# Mutating a minibinder against RuvC

The starting design is a 64-residue minibinder that has no reliably predicted position on its target, the crossover junction endodeoxyribonuclease RuvC from Bacteria candidate phyla.

Target sequence, possibly a single domain of the protein: MIILGIDPGYDRCGFALLSKNISTSEFEVLDFGVITTNKNDIFQDRLCDLGNDISDIINKYSPTILAIEKMFWGANVNNAIRVAEARGVIEFLCRKSGCEIVEYAPTEIKSKLVGHGRAEKFQVQNVLQMRLGLQNIPQPDDAADALAIALLASEEMQN

Starting design: MIVVPPDAYDRVAERFQEEQGKRTRYSGIPGFGTASVHTDDPEDVAALQEIYERVLAEEEAAQQ

Co-folded model of the target and the binder:
């Protein structure tokens, strides 16, 4: 079972590929990173760059599950709309490739991994390091956030 | 692509965008503390490497 975790955004989009052996419950981190787009490009070209990178990831790793962070509304409505459009691109490409899609609220990720929804970033990062057996805390933060989303999905998707 | 320490990625990527007007993609290797920084155009790798070397030199100078 291969899970693509996504911390969505159009300026920066965190991604992580996590493999889980269903029989042994053992994990392997296949890849993680961050996709950026050029802030000086028109938004539609930024979406294309994001989509092309997501397509490359799908082609390389063949994930069966997309785990992605839910939207919530903040003070900047225009930014929220653009992030929703980027999420639409990601969900379309993953669903078209055959992925099941699971969504998590930011507080849900912290609550389920750390034990409370107001967890500090370093607490989430420590849980990642410990559960995945990593020597180093994952960097940058966008990539670590995506890995946390993928880990939660892998632990919740029994059967 | 070039290989950088993960804590240098943001500074290198930001400088590359400022000077060249181009984006990057970062891909980590789990547990190894390095980052692969990719460009859309492989001909830009030399410019990216030069920018990384300048960022390092600036950081060494700032430590004095």

All structures and outcomes here come from computer predictions of the interface, and none has been confirmed by experiment. Each step mutates the running best, which is initially the starting design.

## Step 1: D10Y

Q: D10Y replaces an aspartate in the binder's first helix, whose contacts are uncertain, with tyrosine. What happens to predicted binding?

A: It becomes far stronger, and D10Y is carried forward. Y10 rests against target R12, V34 and P140 and hydrogen-bonds to D142. The ring probably gives the helix an anchor, whereas aspartate would offer little surface and bring a negative charge toward D142.

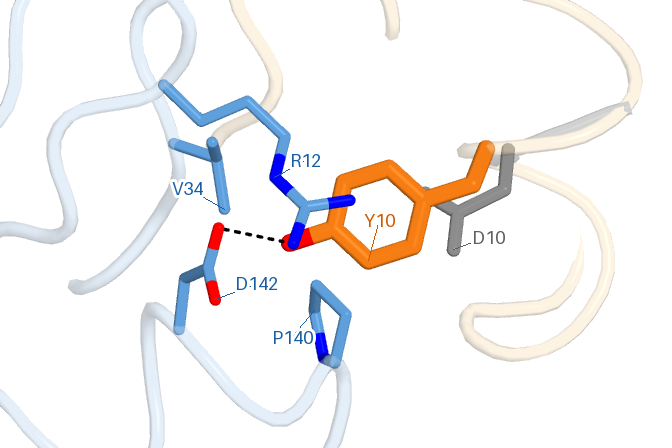
D10Y with target R12, V34, P140 and D142, showing the old side chain in gray, the new one in orange and target residues in blue. Here and below, any dashes link polar atoms that lie close in one sampled model; some don't hold up in repeat predictions, and the text doesn't count them.

## Step 2: I51V

Q: I51V trims a residue in the binder's second helix that has no consistent contact with the target. Does it matter?

A: The variant ranks far worse. V51 makes no lasting contact either. Binder Y26 gains contact with target V34, but binder P30 leaves target V29 and L134, and binder D40 nears the target's like-charged D53. Altered packing inside the binder may be responsible.

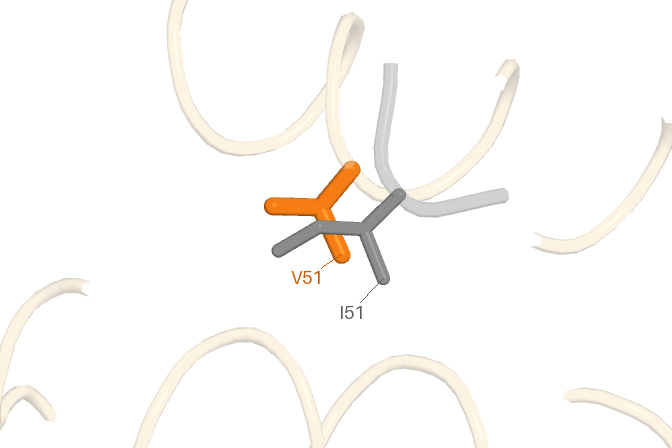
I51V, with no target residue near enough to draw.

## Step 3: K22I

Q: Binder K22, in a loop, only grazes target N38. How does K22I fare?

A: It is expected to hurt greatly, and the binder can no longer be placed reliably. So light a contact hardly explains this; a branched, hydrophobic residue may suit the loop poorly.

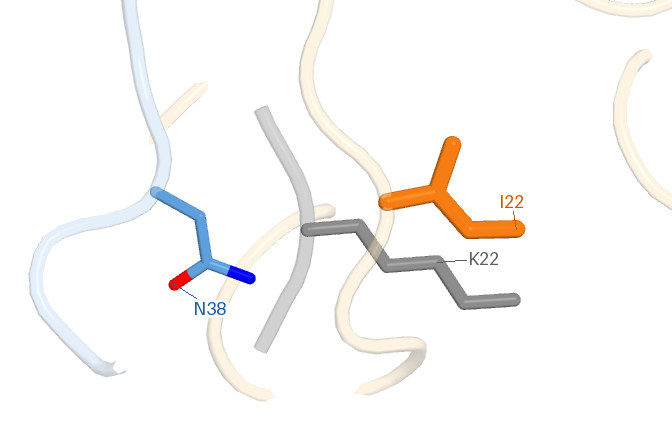
K22I beside target N38.

## Step 4: Y10A

Q: Binder Y10 lies against target R12, V34 and P140 and hydrogen-bonds to D142. What follows from Y10A?

A: Predicted binding is much weaker, with no dependable placement. A methyl group probably cannot span the surface that the ring covers, and it offers no hydrogen bond.

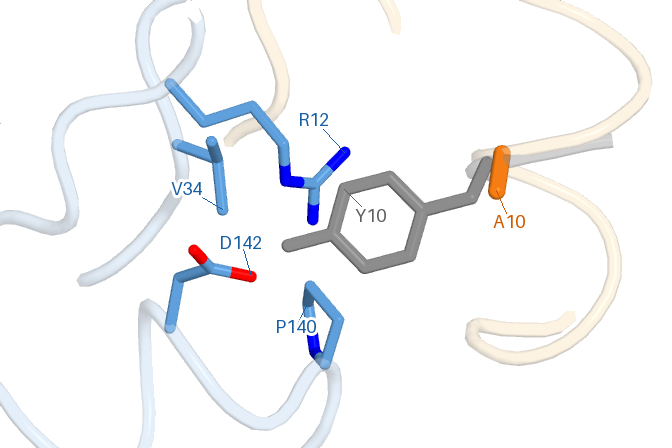
Y10A with target R12, V34, P140 and D142.

## Step 5: D7T

Q: D7T removes a charge from the binder's first helix, where D7 brushes target Q139. How does it rank?

A: Far worse. T7 has no consistent target contact. Binder R25 gains a salt bridge to target D56, and target V34 contacts binder Y26 instead of Y9, while binder G31 loses its backbone hydrogen bond to target N136. Aspartate often stabilizes the start of a helix, so the effect may be indirect.

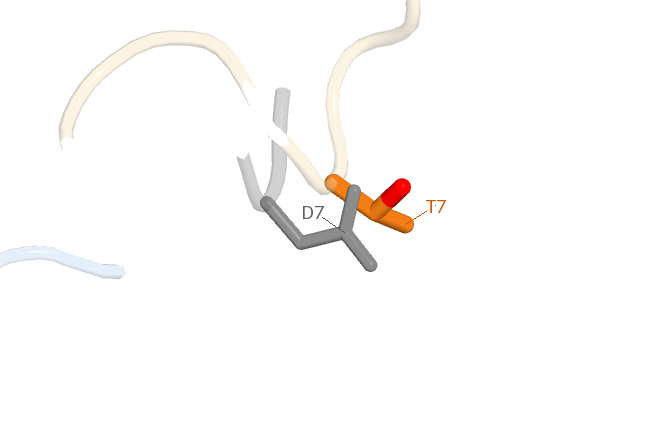
D7T, with the old binder overlaid on the new pose and no target residue close enough to draw.

## Step 6: Y10R

Q: Y10R puts a positive charge where the binder's tyrosine meets target R12, V34, P140 and the acidic D142. What is the expected effect?

A: The mutation is expected to hurt badly, and the binder's position becomes uncertain. Arginine could in principle pair with D142, but it may be repelled by R12 and fit the nonpolar V34 and P140 poorly.

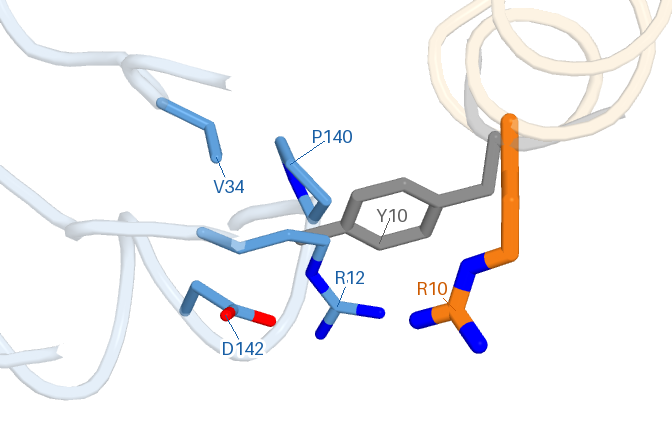
Y10R with target R12, V34, P140 and D142.

## Step 7: R23A

Q: Binder loop residue R23 lies along target T36, T37 and D49, hydrogen-bonds to the T36 backbone and forms salt bridges with D49 and D53. What does R23A do?

A: The design ranks far worse and has no well-defined binding position. Alanine probably lacks both the reach and the charge to tie this loop to the acidic target helix.

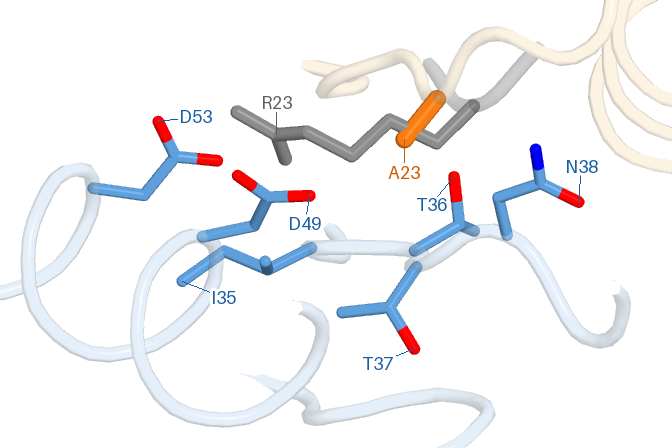
R23A with target T36, T37, D49, D53 and their neighbors.

## Step 8: Q17Y

Q: In the binder's first helix, Q17 contacts target N38 and K39 and hydrogen-bonds to the K39 backbone. How does Q17Y compare?

A: Predicted binding is far weaker, and no clear arrangement of the complex emerges. The rigid ring may be too bulky for a spot beside the target loop that flexible glutamine can fit.

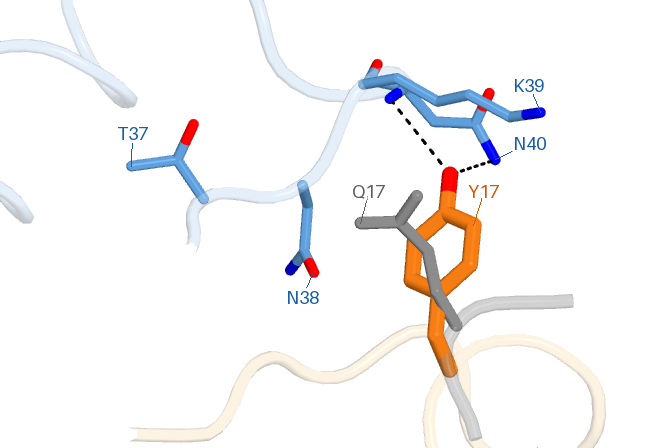
Q17Y beside target T37, N38, K39 and N40.

## Step 9: G28Y

Q: G28, in the binder's second strand, hydrogen-bonds through its backbone to target D31 and the F32 backbone. What if G28Y adds a side chain?

A: The variant ranks worse. Y28 keeps the bond to F32 and leans against that residue, but loses the bond to D31. Binder I29 gains contact with D31, while binder G31 loses its bond to target N136. Glycine may allow a backbone shape that matters more than the added packing.

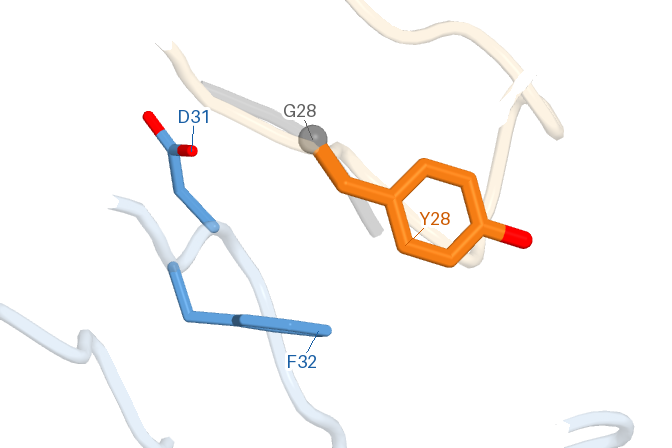
G28Y beside target D31 and F32.

## Step 10: Y26F

Q: On the same binder strand, Y26 sits against target G33 and P140 and pairs backbone to backbone with V34. What comes of removing its hydroxyl with Y26F?

A: Predicted binding is stronger, and the running best becomes D10Y+Y26F. F26 keeps the same contacts. Elsewhere, binder D40 approaches target D53 and binder G31 loses its bond to target N136, so the contacts do not explain the gain. A plain ring may better suit this largely nonpolar patch.

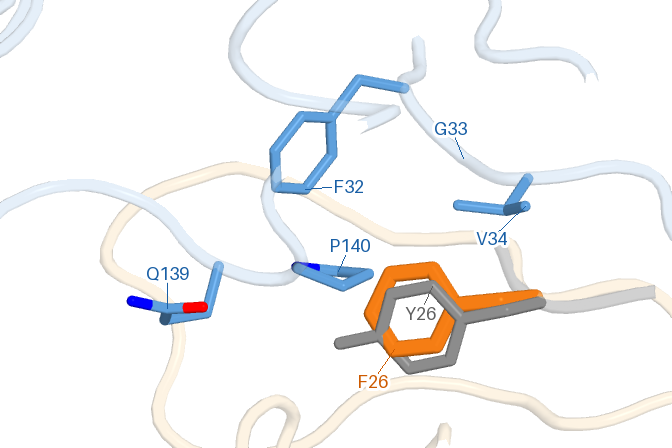
Y26F with target F32, G33, V34, Q139 and P140.

## Step 11: I29L

Q: Binder loop residue I29 rests on target L30. I29L keeps its size but moves its branch point, with what result?

A: The change is expected to hurt. L29 only skims target V29, L30, D31 and F32. Binder S27 loses its hydrogen bond to D31, although binder G31 regains its bond to target N136. Isoleucine's shape seems to fit L30 more closely.

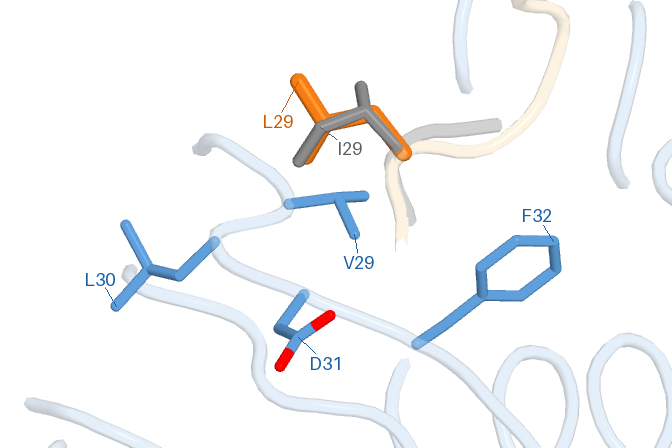
I29L with target V29, L30, D31 and F32.

## Step 12: Y10L

Q: Binder Y10 covers target R12, V34 and P140, and now hydrogen-bonds to both the backbone and side chain of D142. Where does Y10L rank?

A: Worse than the running best. L10 retains only the P140 contact, while binder R25 gains a salt bridge to target D56. Leucine's hydrophobic bulk apparently keeps the binder in place without replacing tyrosine's breadth or hydrogen bonding.

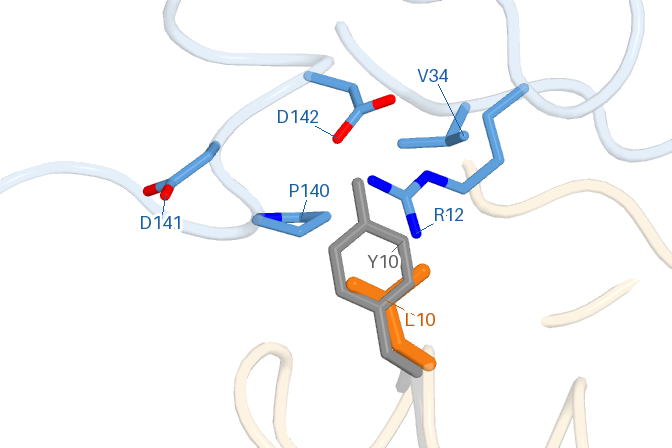
Y10L with target R12, V34, P140, D141 and D142.

## Step 13: Q17N

Q: In the running best, binder Q17 touches target K39. What happens when Q17N shortens the side chain but keeps its amide?

A: Predicted binding weakens sharply. N17 hydrogen-bonds to target T36 instead. Binder Y10 gains a hydrogen bond to target Q139, and binder E14 and R25 form salt bridges with target R12 and D56, respectively. However, binder P6 loses its packing with Q139, as does binder Y9 with target V34 and T36. The new polar contacts apparently cannot compensate for a less snug helix.

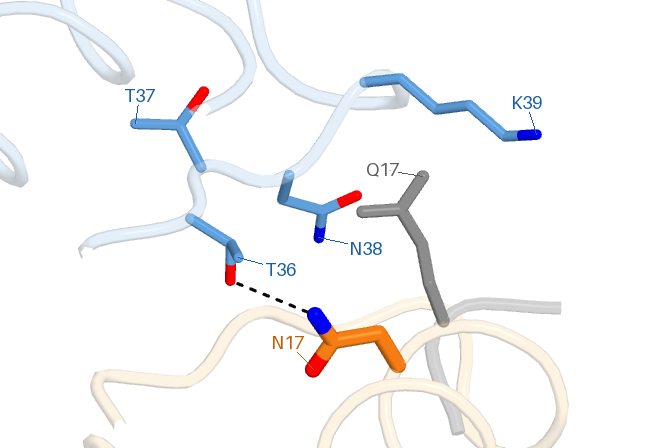
Q17N beside target T36, T37, N38 and K39.

## Step 14: T39V

Q: T39V swaps a hydroxyl for a methyl at a binder loop position with no persistent target contact. How does the design respond?

A: It ranks much worse. V39 likewise has no regular target partner, yet binder S27 loses its bond to target D31 and binder I29 comes off target L30. Threonine may support the binder's own shape.

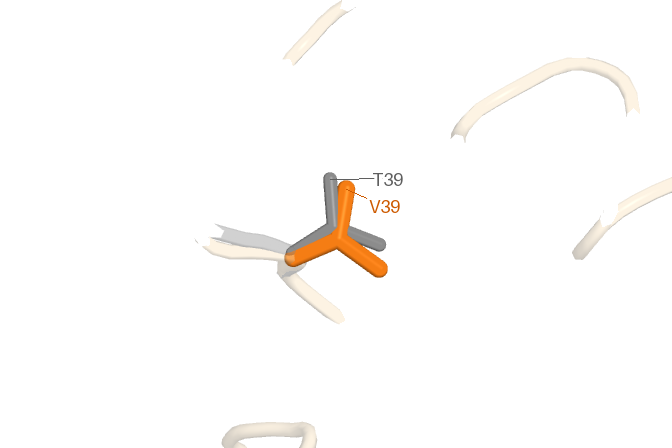
T39V, with no target residue within drawing distance.

## Step 15: R25P

Q: Binder strand residue R25 lies across target F15, I35 and D53, forming a salt bridge with the last. What is predicted for R25P?

A: Much weaker predicted binding, with the binder's placement unresolved. Proline removes the long, charged side chain and probably also distorts the strand.

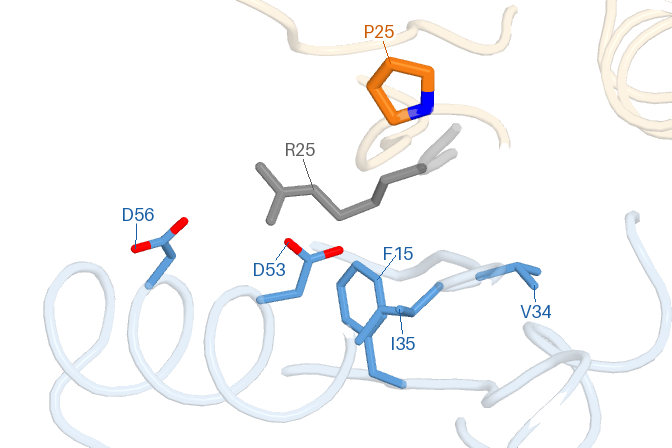
R25P overlaid on the earlier design's pose, with target F15, V34, I35, D53 and D56.

## Step 16: T24I

Q: The backbone of binder loop residue T24 hydrogen-bonds to both the backbone and side chain of target T36. What effect does T24I have?

A: It is expected to hurt severely, leaving no trustworthy position for the binder. Backbone contacts alone do not explain this, but a larger, nonpolar side chain may disturb the loop that presents them.

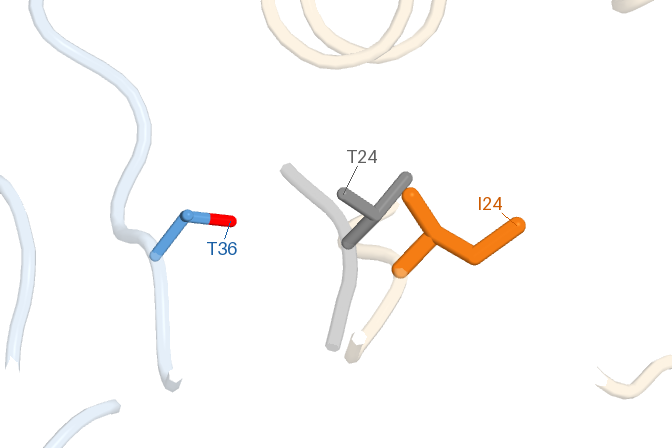
T24I beside target T36.

## Step 17: R25K

Q: R25K keeps the positive charge where the binder's arginine meets target F15, I35 and D53. How does lysine do?

A: It ranks worse. K25 keeps the contact and salt bridge with D53 but loses F15 and I35. Binder S27 and I29 also lose their contacts with target D31 and L30, although binder G31 bonds to target N136 and binder D40 moves away from D53. Arginine probably contributes packing surface as well as charge.

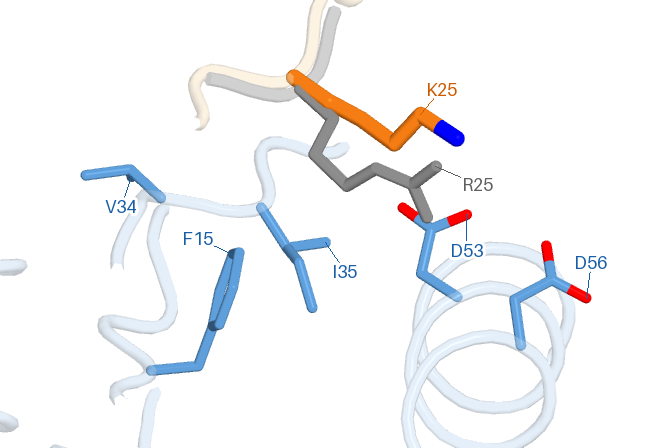
R25K with target F15, V34, I35, D53 and D56.

## Step 18: G21I

Q: Binder loop residue G21 makes a backbone hydrogen bond to target N38. What does G21I bring?

A: The design ranks far worse. I21 keeps that bond and adds contact with target N40, and binder D40 draws away from target D53, but binder I29 loses target L30. The loop may need a conformation that glycine adopts more easily.

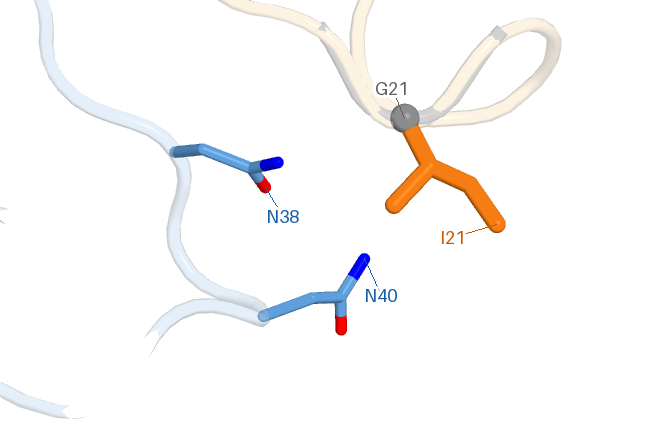
G21I beside target N38 and N40.

## Step 19: I29H

Q: I29H places a polar ring where the binder's isoleucine touches target L30. Which way does predicted binding move?

A: It becomes far weaker. H29 trades L30 for target V29, touching it and hydrogen-bonding to its backbone, while binder Q17 gains a bond to the target K39 backbone. As with leucine, losing the close fit to L30 may outweigh the additions.

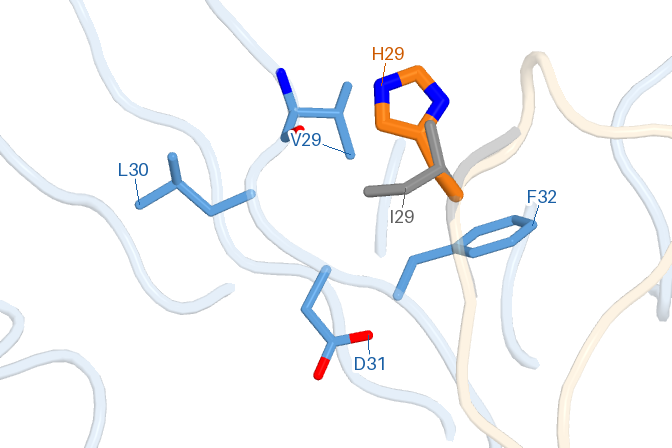
I29H with target V29, L30, D31 and F32.

## The overall best: D10Y+Y26F

Final design: MIVVPPDAYYRVAERFQEEQGKRTRFSGIPGFGTASVHTDDPEDVAALQEIYERVLAEEEAAQQ

This design ranks far better than the start and has a confidently predicted interface. The binder's second strand pairs with the target strand around F32 and V34, while its first helix reaches from target Q139 to K39.

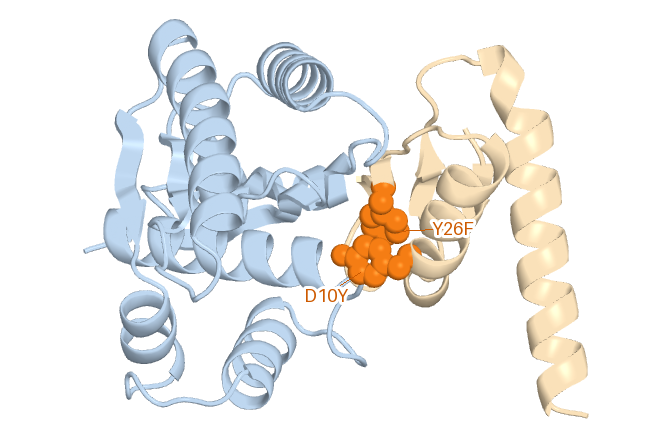
The final complex, with the target in pale blue, the binder in pale orange and the side chains from D10Y+Y26F as orange spheres.

## What this target wants from a binder

The predictions favor tyrosine at binder position 10, covering target R12, V34 and P140 and bonding to D142, and phenylalanine at 26, against target G33 and P140. They favor arginines at 23 and 25, facing the acidic helix that carries target D49 and D53. Glutamine at 17 suits target K39, and isoleucine at 29 suits target L30. Where the binder's backbone makes the hydrogen bonds, they favor keeping G21, T24 and G28.

They disfavor added bulk at those backbone-bonding positions, proline in the pairing strand, and trading close packing for extra polar contacts. Even binder D7, K22, T39 and I51, with little or no target contact, call for caution, since the mutation tried at each is expected to hurt greatly.